Q: The target is an acylphosphatase from Campylobacterales, possibly a single domain of it: MKRYRCIVKGVVQGVWYRKHVAEAAEAAGFLGYVQNLPDGSVEAVADMEAERLEEFEKILKKGSPLSQVESIVCEEVPYDTPFHDFRIVR

The starting binder is a nanobody, numbered straight along its chain: EVKLVESGGGLVQPGGSLRLSCAASGSSRTLFVMGWYRQTPGKQRDLVADIFSSGFTDYGDSVKGRFTISRDNTKNTVYLQMNSLKPEDTAVYYCYGYYVYSDSYWGQGTQVTVSS

Computed backbone of the complex, before any changes:
Amino acid sequence: MKRYRCIVKGVVQGVWYRKHVAEAAEAAGFLGYVQNLPDGSVEAVADMEAERLEEFEKILKKGSPLSQVESIVCEEVPYDTPFHDFRIVR
Amino acid sequence: EVKLVESGGGLVQPGGSLRLSCAASGSSRTLFVMGWYRQTPGKQRDLVADIFSSGFTDYGDSVKGRFTISRDNTKNTVYLQMNSLKPEDTAVYYCYGYYVYSDSYWGQGTQVTVSS
Repeated sequence: MKRYRCIVKGVVQGVWYRKHVAEAAEAAGFLGYVQNLPDGSVEAVADMEAERLEEFEKILKKGSPLSQVESIVCEEVPYDTPFHDFRIVR
Repeated sequence: EVKLVESGGGLVQPGGSLRLSCAASGSSRTLFVMGWYRQTPGKQRDLVADIFSSGFTDYGDSVKGRFTISRDNTKNTVYLQMNSLKPEDTAVYYCYGYYVYSDSYWGQGTQVTVSS
């Protein structure tokens, strides 16, 4: 079990991106959060086995019907307090 | 392959109501999300409403309180009850849906016209 922090750039704010990602991530059994960043990107943080990173990236790439994802960069970060759901953070 | 078919569009006076339906065929799996976009003449497409298999619903700001989305998992069908219709609601309404990890499926659209 590892924690990944992903930065998603593109048309990803104001298009219901976080809501669609959070629902898909929860349905797929991921625990973590998504948050809009001040620069217009979205941060997605989730705990998973490394083999599932590709699945998580597919969720982030799909986003919402109106989103246009230009890049996703994920990196492993220190494991911290466990997540218990997948939430939208402001 | 999944096929989405809309129905229920038409002409209605301001303040009237319409109920749209969209049925999915070609698979017995429940779609993860089903909902509608609309496209008005000369404007970008808007998300009108959608409903997730979890029961979570989204509504566009301009339709909140007037439109209600629901689904019937037995029929793999989504419904949009549109009340208190305004001329600004005039558009082609496109059904959409997708599974987790799939591309979106789209219907062909149904015209809704609100005028005196």

A: Every structure and binding effect discussed here is a computational prediction, not a measurement.

Q: The first mutant changes the binder's tyrosine 101 to glycine, in CDR3. The starting design, our template, has no reliable pose, so Tyr101 has no known partners. Is the interaction likely to be reinforced?

A: No, it is likely undermined. The mutant has no reliable pose either, so no contact explains the loss.

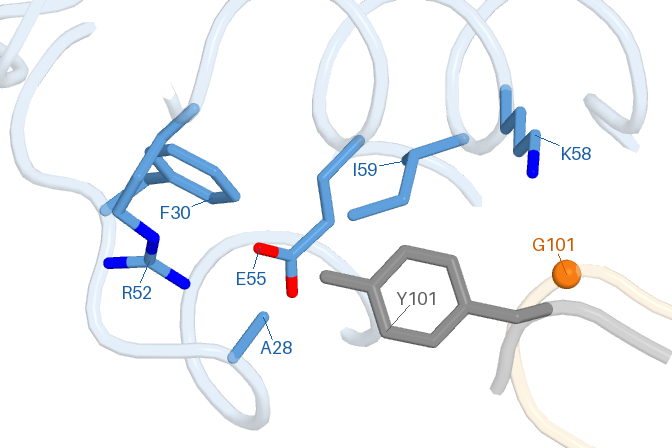
Tyrosine 101 to glycine near the target's Glu55, Lys58 and Ile59, with the old side chain gray, the new residue orange and target residues blue. Only one of the repeated predictions is pictured each time, with dashes for its possible hydrogen bonds; the description keeps to bonds found in a majority of the models.

Q: What happens to binding if we go with phenylalanine 32 to tyrosine, in CDR1, where contacts are also unknown?

A: Predicted binding gets weaker. The edit adds only a hydroxyl, but without a trustworthy pose its effect can't be traced.

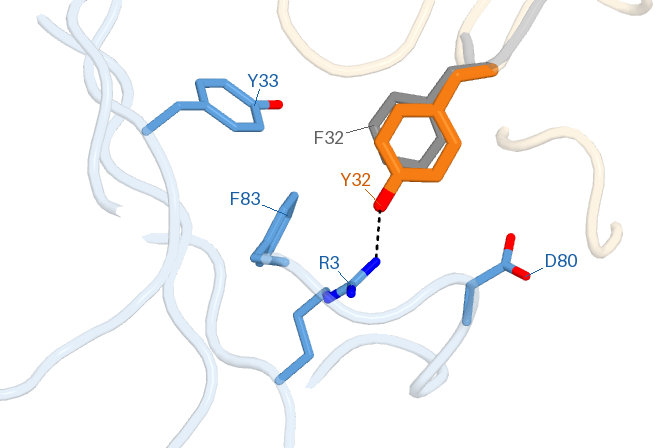
Phenylalanine 32 to tyrosine, overlaid on the mutant's pose, with the target's Arg3, Tyr33 and Phe83.

Q: Ser104, in CDR3, has no established partner. Does serine 104 to leucine leave binding intact?

A: No, it is predicted to impair binding. A small polar side chain becomes larger and greasy, and the binder still finds no definite placement.

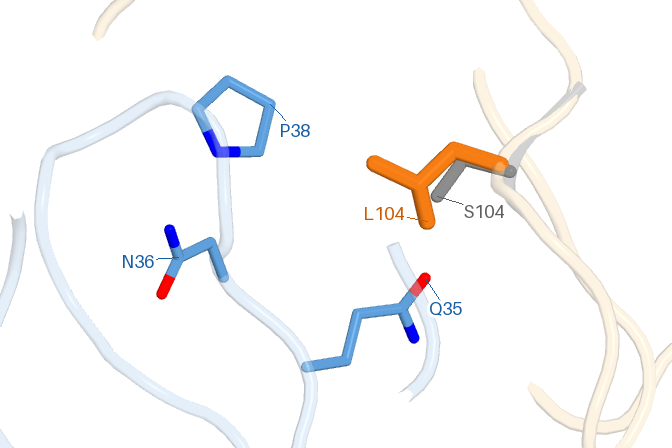
Serine 104 to leucine, overlaid on the mutant's pose, with the target's Gln35, Asn36 and Pro38.

Q: What consequence does the smaller edit, serine 104 to alanine, have?

A: Computed binding becomes weaker, and the pose stays uncertain. Both replacements remove the hydroxyl, which may matter, though no contact supports that here.

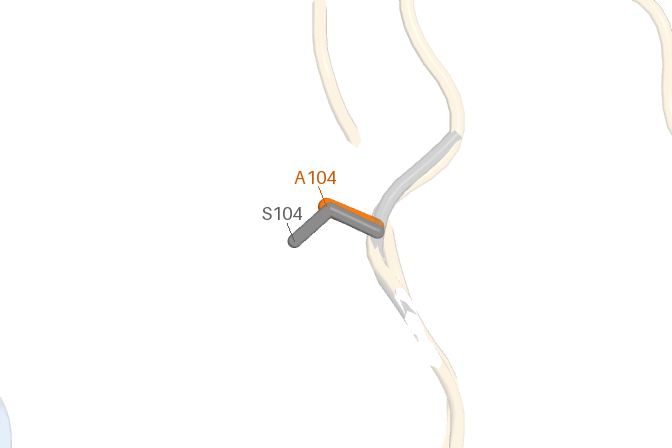
Serine 104 to alanine, overlaid on the mutant's pose, with no target residue close enough to draw.

Q: In CDR2, Ser54's contacts are unknown too. I'm worried serine 54 to tyrosine might wreck binding. Should I be?

A: Yes, binding is predicted to worsen. The added ring brings no dependable pose, and the reason is unclear.

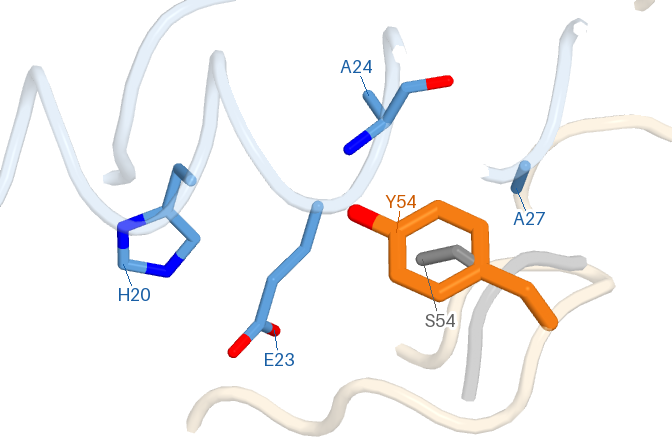
Serine 54 to tyrosine, overlaid on the mutant's pose, with the target's His20, Glu23 and Ala24.

Q: Is the interaction likely to be reinforced by aspartate 58 to tyrosine, at another CDR2 position without known partners?

A: No, it is likely undermined. Trading the charge for a large ring leaves the binder's placement unresolved.

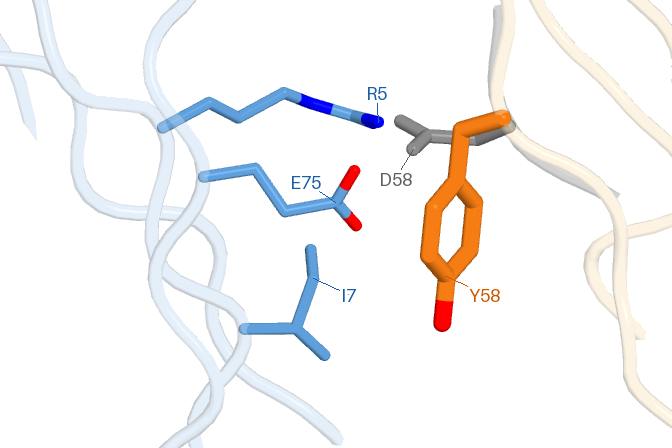
Aspartate 58 to tyrosine, overlaid on the mutant's pose, with the target's Arg5, Ile7 and Glu75.

Q: What happens with phenylalanine 52 to arginine? This CDR2 ring has no assigned contacts either.

A: Predicted binding gets weaker. Neither version docks convincingly, so I can't separate losing the ring from gaining a charge. The starting design remains the template.

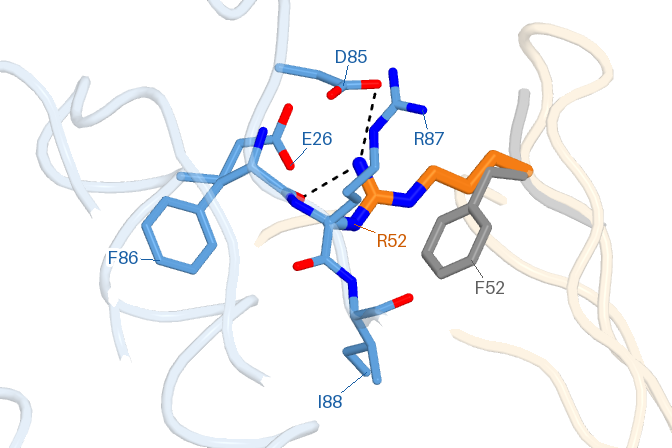
Phenylalanine 52 to arginine, overlaid on the mutant's pose, with the target's Glu26, Asp85 and Arg87.

Q: Back at the binder's Asp58, with its contacts still unknown, does aspartate 58 to asparagine leave binding intact?

A: Yes, and it improves predicted binding greatly. A credible pose appears, with Asn58 resting against Trp16 in a target loop. Asparagine keeps aspartate's size but drops the charge, which plausibly suits a spot beside a tryptophan ring. Tyrosine is neutral too, so compactness probably matters as well. This mutant becomes the template.

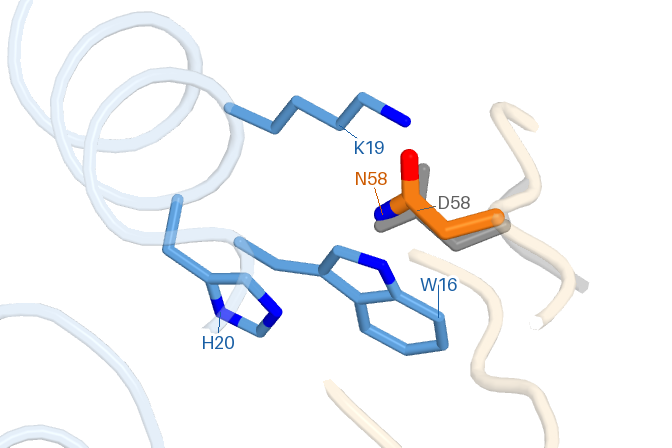
Aspartate 58 to asparagine, with the target's Trp16, Lys19 and His20.

Q: In this template, CDR3's Tyr98 hydrogen-bonds to the target's His20 and lies against His20, Lys62 and Pro65. What consequence does tyrosine 98 to serine have?

A: Modelled binding becomes weaker. Ser98 hydrogen-bonds to Lys62 but reaches neither His20 nor Pro65. Elsewhere, the binder's Tyr37 gains contact with the target's Pro65 and Leu66, and its Ser54 hydrogen-bonds to Glu23. Meanwhile the binder's Val33 loses His20, and its Leu47 loses Val15 and Leu66. The interface seems to shift without making up for a ring that bridged several target residues. Tyr98 stays.

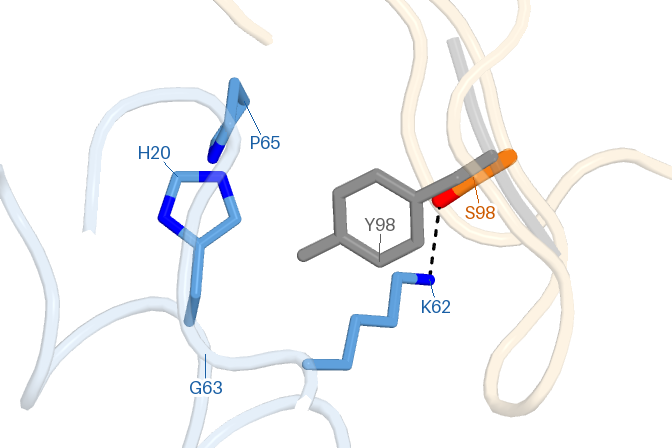
Tyrosine 98 to serine, with the target's His20, Lys62 and Pro65.

Q: The binder's Asn58 sits against the target's Trp16. Should I worry that asparagine 58 to histidine might wreck binding?

A: Yes, binding is predicted to worsen sharply, and the pose is no longer reliable. Histidine and tyrosine both put a ring here, and both do poorly, which suggests the position suits a small neutral amide.

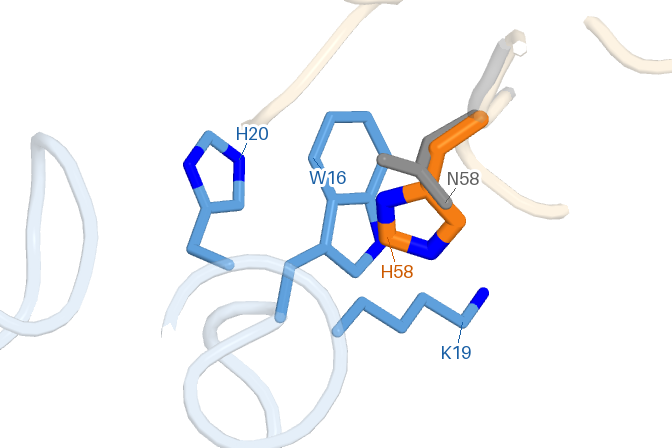
Asparagine 58 to histidine, overlaid on the template's pose, with the target's Trp16, Lys19 and His20.

Q: The binder's Tyr101 now hydrogen-bonds to the target's Glu55 and presses against Glu55, Lys58 and Ile59, along a helix. Is the interaction likely to be reinforced by tyrosine 101 to lysine?

A: No, it is likely undermined, and severely. No dependable pose remains. Lysine could in principle pair with Glu55, but it lacks the flat ring and brings positive charge near the target's Lys58. Losing the ring may be the common thread with the earlier glycine.

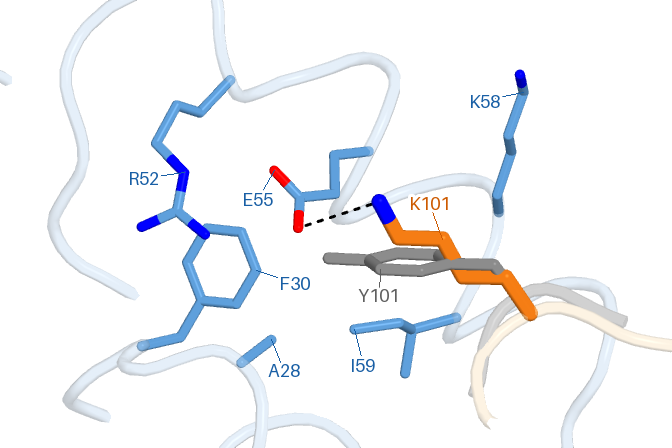
Tyrosine 101 to lysine, with the target's Arg52, Glu55, Lys58 and Ile59.

Q: The template's Ser104 hydrogen-bonds to the target's Lys62. What happens if we go with serine 104 to glycine?

A: Predicted binding gets much weaker, and the placement becomes uncertain. Glycine has no hydroxyl to offer and may loosen CDR3. Leucine and alanine also lack that group, so it is a plausible requirement, although those edits were made before there was a credible pose.

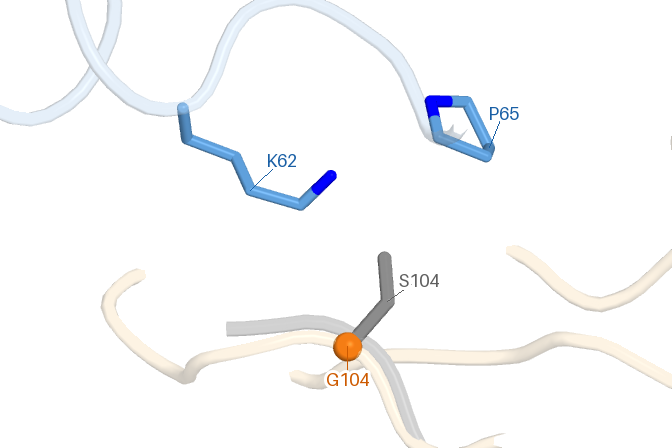
Serine 104 to glycine, overlaid on the template's pose, with the target's Lys62 and Pro65.

Q: With Asn58 in place, the binder's Phe32 lies on the target's Glu23, Ala24 and Ala27. Does phenylalanine 32 to tyrosine leave binding intact in this setting?

A: No, it badly impairs computed binding, and no convincing pose survives. Two alanines make a largely nonpolar patch on this helix, where a hydroxyl may be crowded or lack a partner. The edit is unfavorable in both backgrounds.

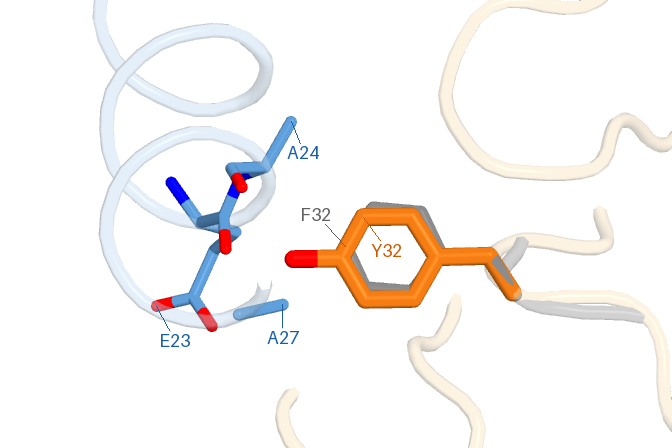
Phenylalanine 32 to tyrosine, overlaid on the template's pose, with the target's Glu23, Ala24 and Ala27.

Q: Asp50, in CDR2, touches the target's Trp16 and hydrogen-bonds to its His20. What consequence does aspartate 50 to isoleucine have?

A: Predicted binding becomes far weaker, with no settled pose. Isoleucine might seem a natural neighbor for tryptophan, but its side chain cannot hydrogen-bond to His20, and that is probably the cost.

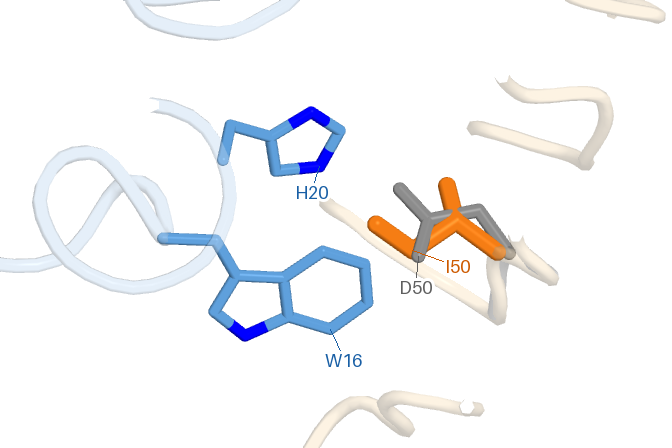
Aspartate 50 to isoleucine, overlaid on the template's pose, with the target's Trp16 and His20.

Q: Aspartate 50 to serine keeps a polar group facing those same two residues. Should I worry about that edit?

A: Yes, binding is again predicted to worsen greatly, and the pose is unreliable. Polarity alone appears insufficient. Serine is shorter and uncharged, so the two edits together suggest that the target's His20 favors the carboxylate's reach or charge. Asp50 stays.

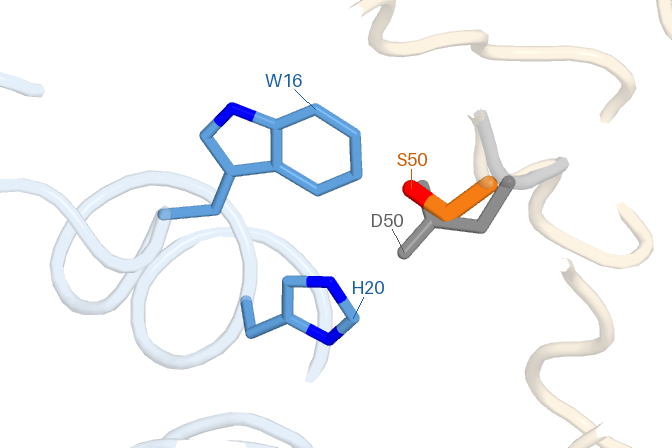
Aspartate 50 to serine, overlaid on the template's pose, with the target's Trp16 and His20.

Q: Val100, in CDR3, only grazes the target's Ala24 and Ala27. Is the interaction likely to be reinforced by valine 100 to isoleucine?

A: Yes, it is likely reinforced. Ile100 just brushes Ala27 and no longer touches Ala24, so the contacts don't explain the gain. The extra carbon might help the loop hold its shape, but that is a guess. This mutant, carrying Asn58 and Ile100, becomes the template.

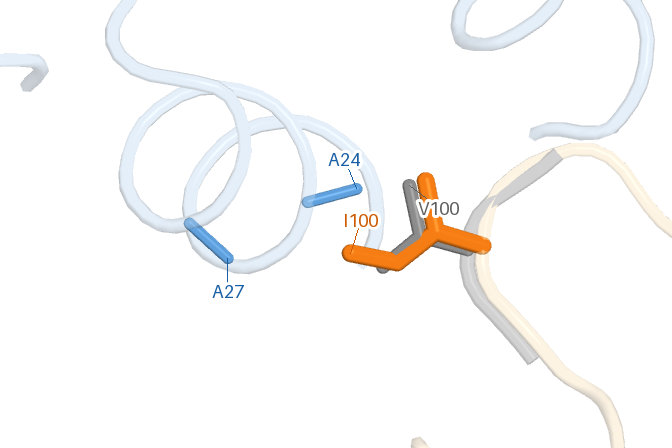
Valine 100 to isoleucine, with the target's Ala24 and Ala27.

Q: The binder's Phe52 rests against the target's His20 and Glu23. What happens if we go with phenylalanine 52 to isoleucine?

A: Modelled binding gets much weaker, and the pose becomes doubtful. Isoleucine is still hydrophobic, but its branched shape probably cannot cover the helix surface as a flat ring does.

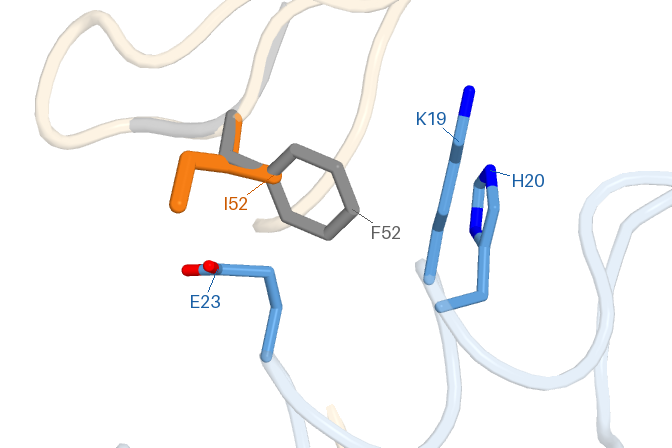
Phenylalanine 52 to isoleucine, overlaid on the template's pose, with the target's Lys19, His20 and Glu23.

Q: Does phenylalanine 52 to valine, at that same contact, leave binding intact?

A: No, it is predicted to impair binding heavily, again without a trustworthy pose. Arginine, isoleucine and valine differ in size and charge, yet all do worse than phenylalanine. That points to the aromatic ring as the useful feature.

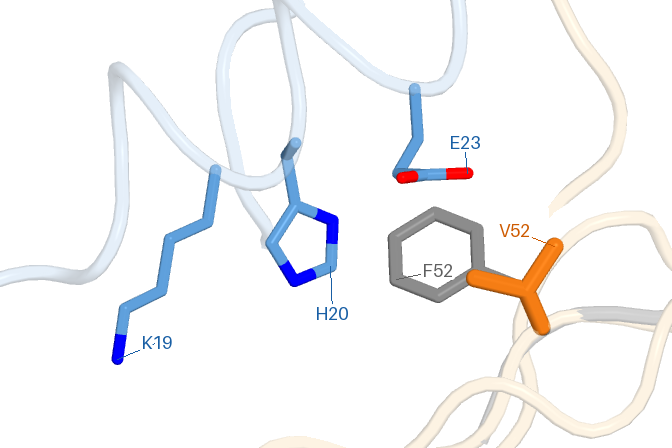
Phenylalanine 52 to valine, overlaid on the template's pose, with the target's Lys19, His20 and Glu23.

Q: The binder's Tyr101 still hydrogen-bonds to the target's Glu55 and contacts Lys58 and Ile59. What consequence does tyrosine 101 to arginine have?

A: Computed binding becomes far weaker, and the binder loses its defined placement. As with lysine, a possible salt bridge to Glu55 apparently cannot replace the ring's packing and the hydrogen bond. The target's nearby Arg52 and Lys58 may also repel the charge.

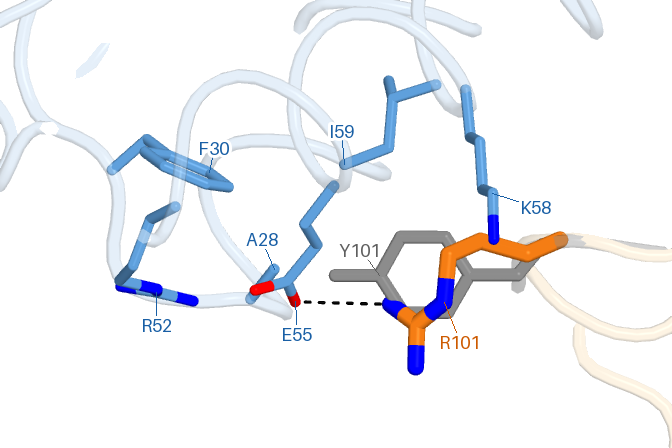
Tyrosine 101 to arginine, with the target's Arg52, Glu55, Lys58 and Ile59.

Q: Which design comes out best overall?

A: The one carrying aspartate 58 to asparagine and valine 100 to isoleucine. It is predicted to bind far better than the start, though confidence in its interface is only moderate.

Its sequence is: EVKLVESGGGLVQPGGSLRLSCAASGSSRTLFVMGWYRQTPGKQRDLVADIFSSGFTNYGDSVKGRFTISRDNTKNTVYLQMNSLKPEDTAVYYCYGYYIYSDSYWGQGTQVTVSS

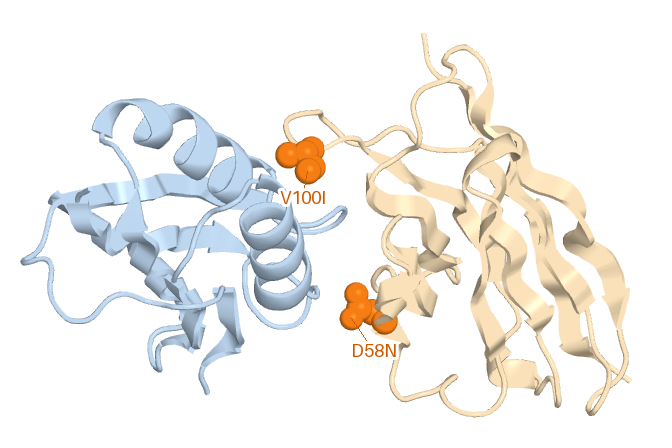
The final complex, with the target pale blue, the binder pale orange and side chains that differ from the start as orange spheres.

Q: What does this target want from a binder?

A: The predictions favor aromatic rings laid along two target helices. On one, the binder's Phe32 covers Glu23, Ala24 and Ala27, and its Phe52 covers His20 and Glu23. On the other, its Tyr101 lies across Glu55, Lys58 and Ile59. The binder's Tyr98 spans both, reaching His20 and Lys62, along with Pro65.

They also favor specific hydrogen bonds from binder to target: Asp50 and Tyr98 to His20, Tyr101 to Glu55, and Ser104 to Lys62. Binder position 58 does best with a compact neutral amide, which in the final design touches Trp16 and Lys19. Isoleucine is preferred to valine at 100, for reasons the contacts leave open.

Other contacts are modelled but untested by edits. The binder's Val33 meets His20, and its Phe56 meets Glu23. Its Tyr96 and framework residues Tyr37, Arg45, Leu47 and Trp106 together cover the target's loop residues Val15, Trp16, Pro65 and Leu66.

In the binder, the predictions argue against removing the rings at 52, 98 or 101, adding a hydroxyl at 32, or giving up the carboxylate at 50 or the hydroxyl at 104. They also disfavor positive charge at 101, and either aspartate or a ring at 58.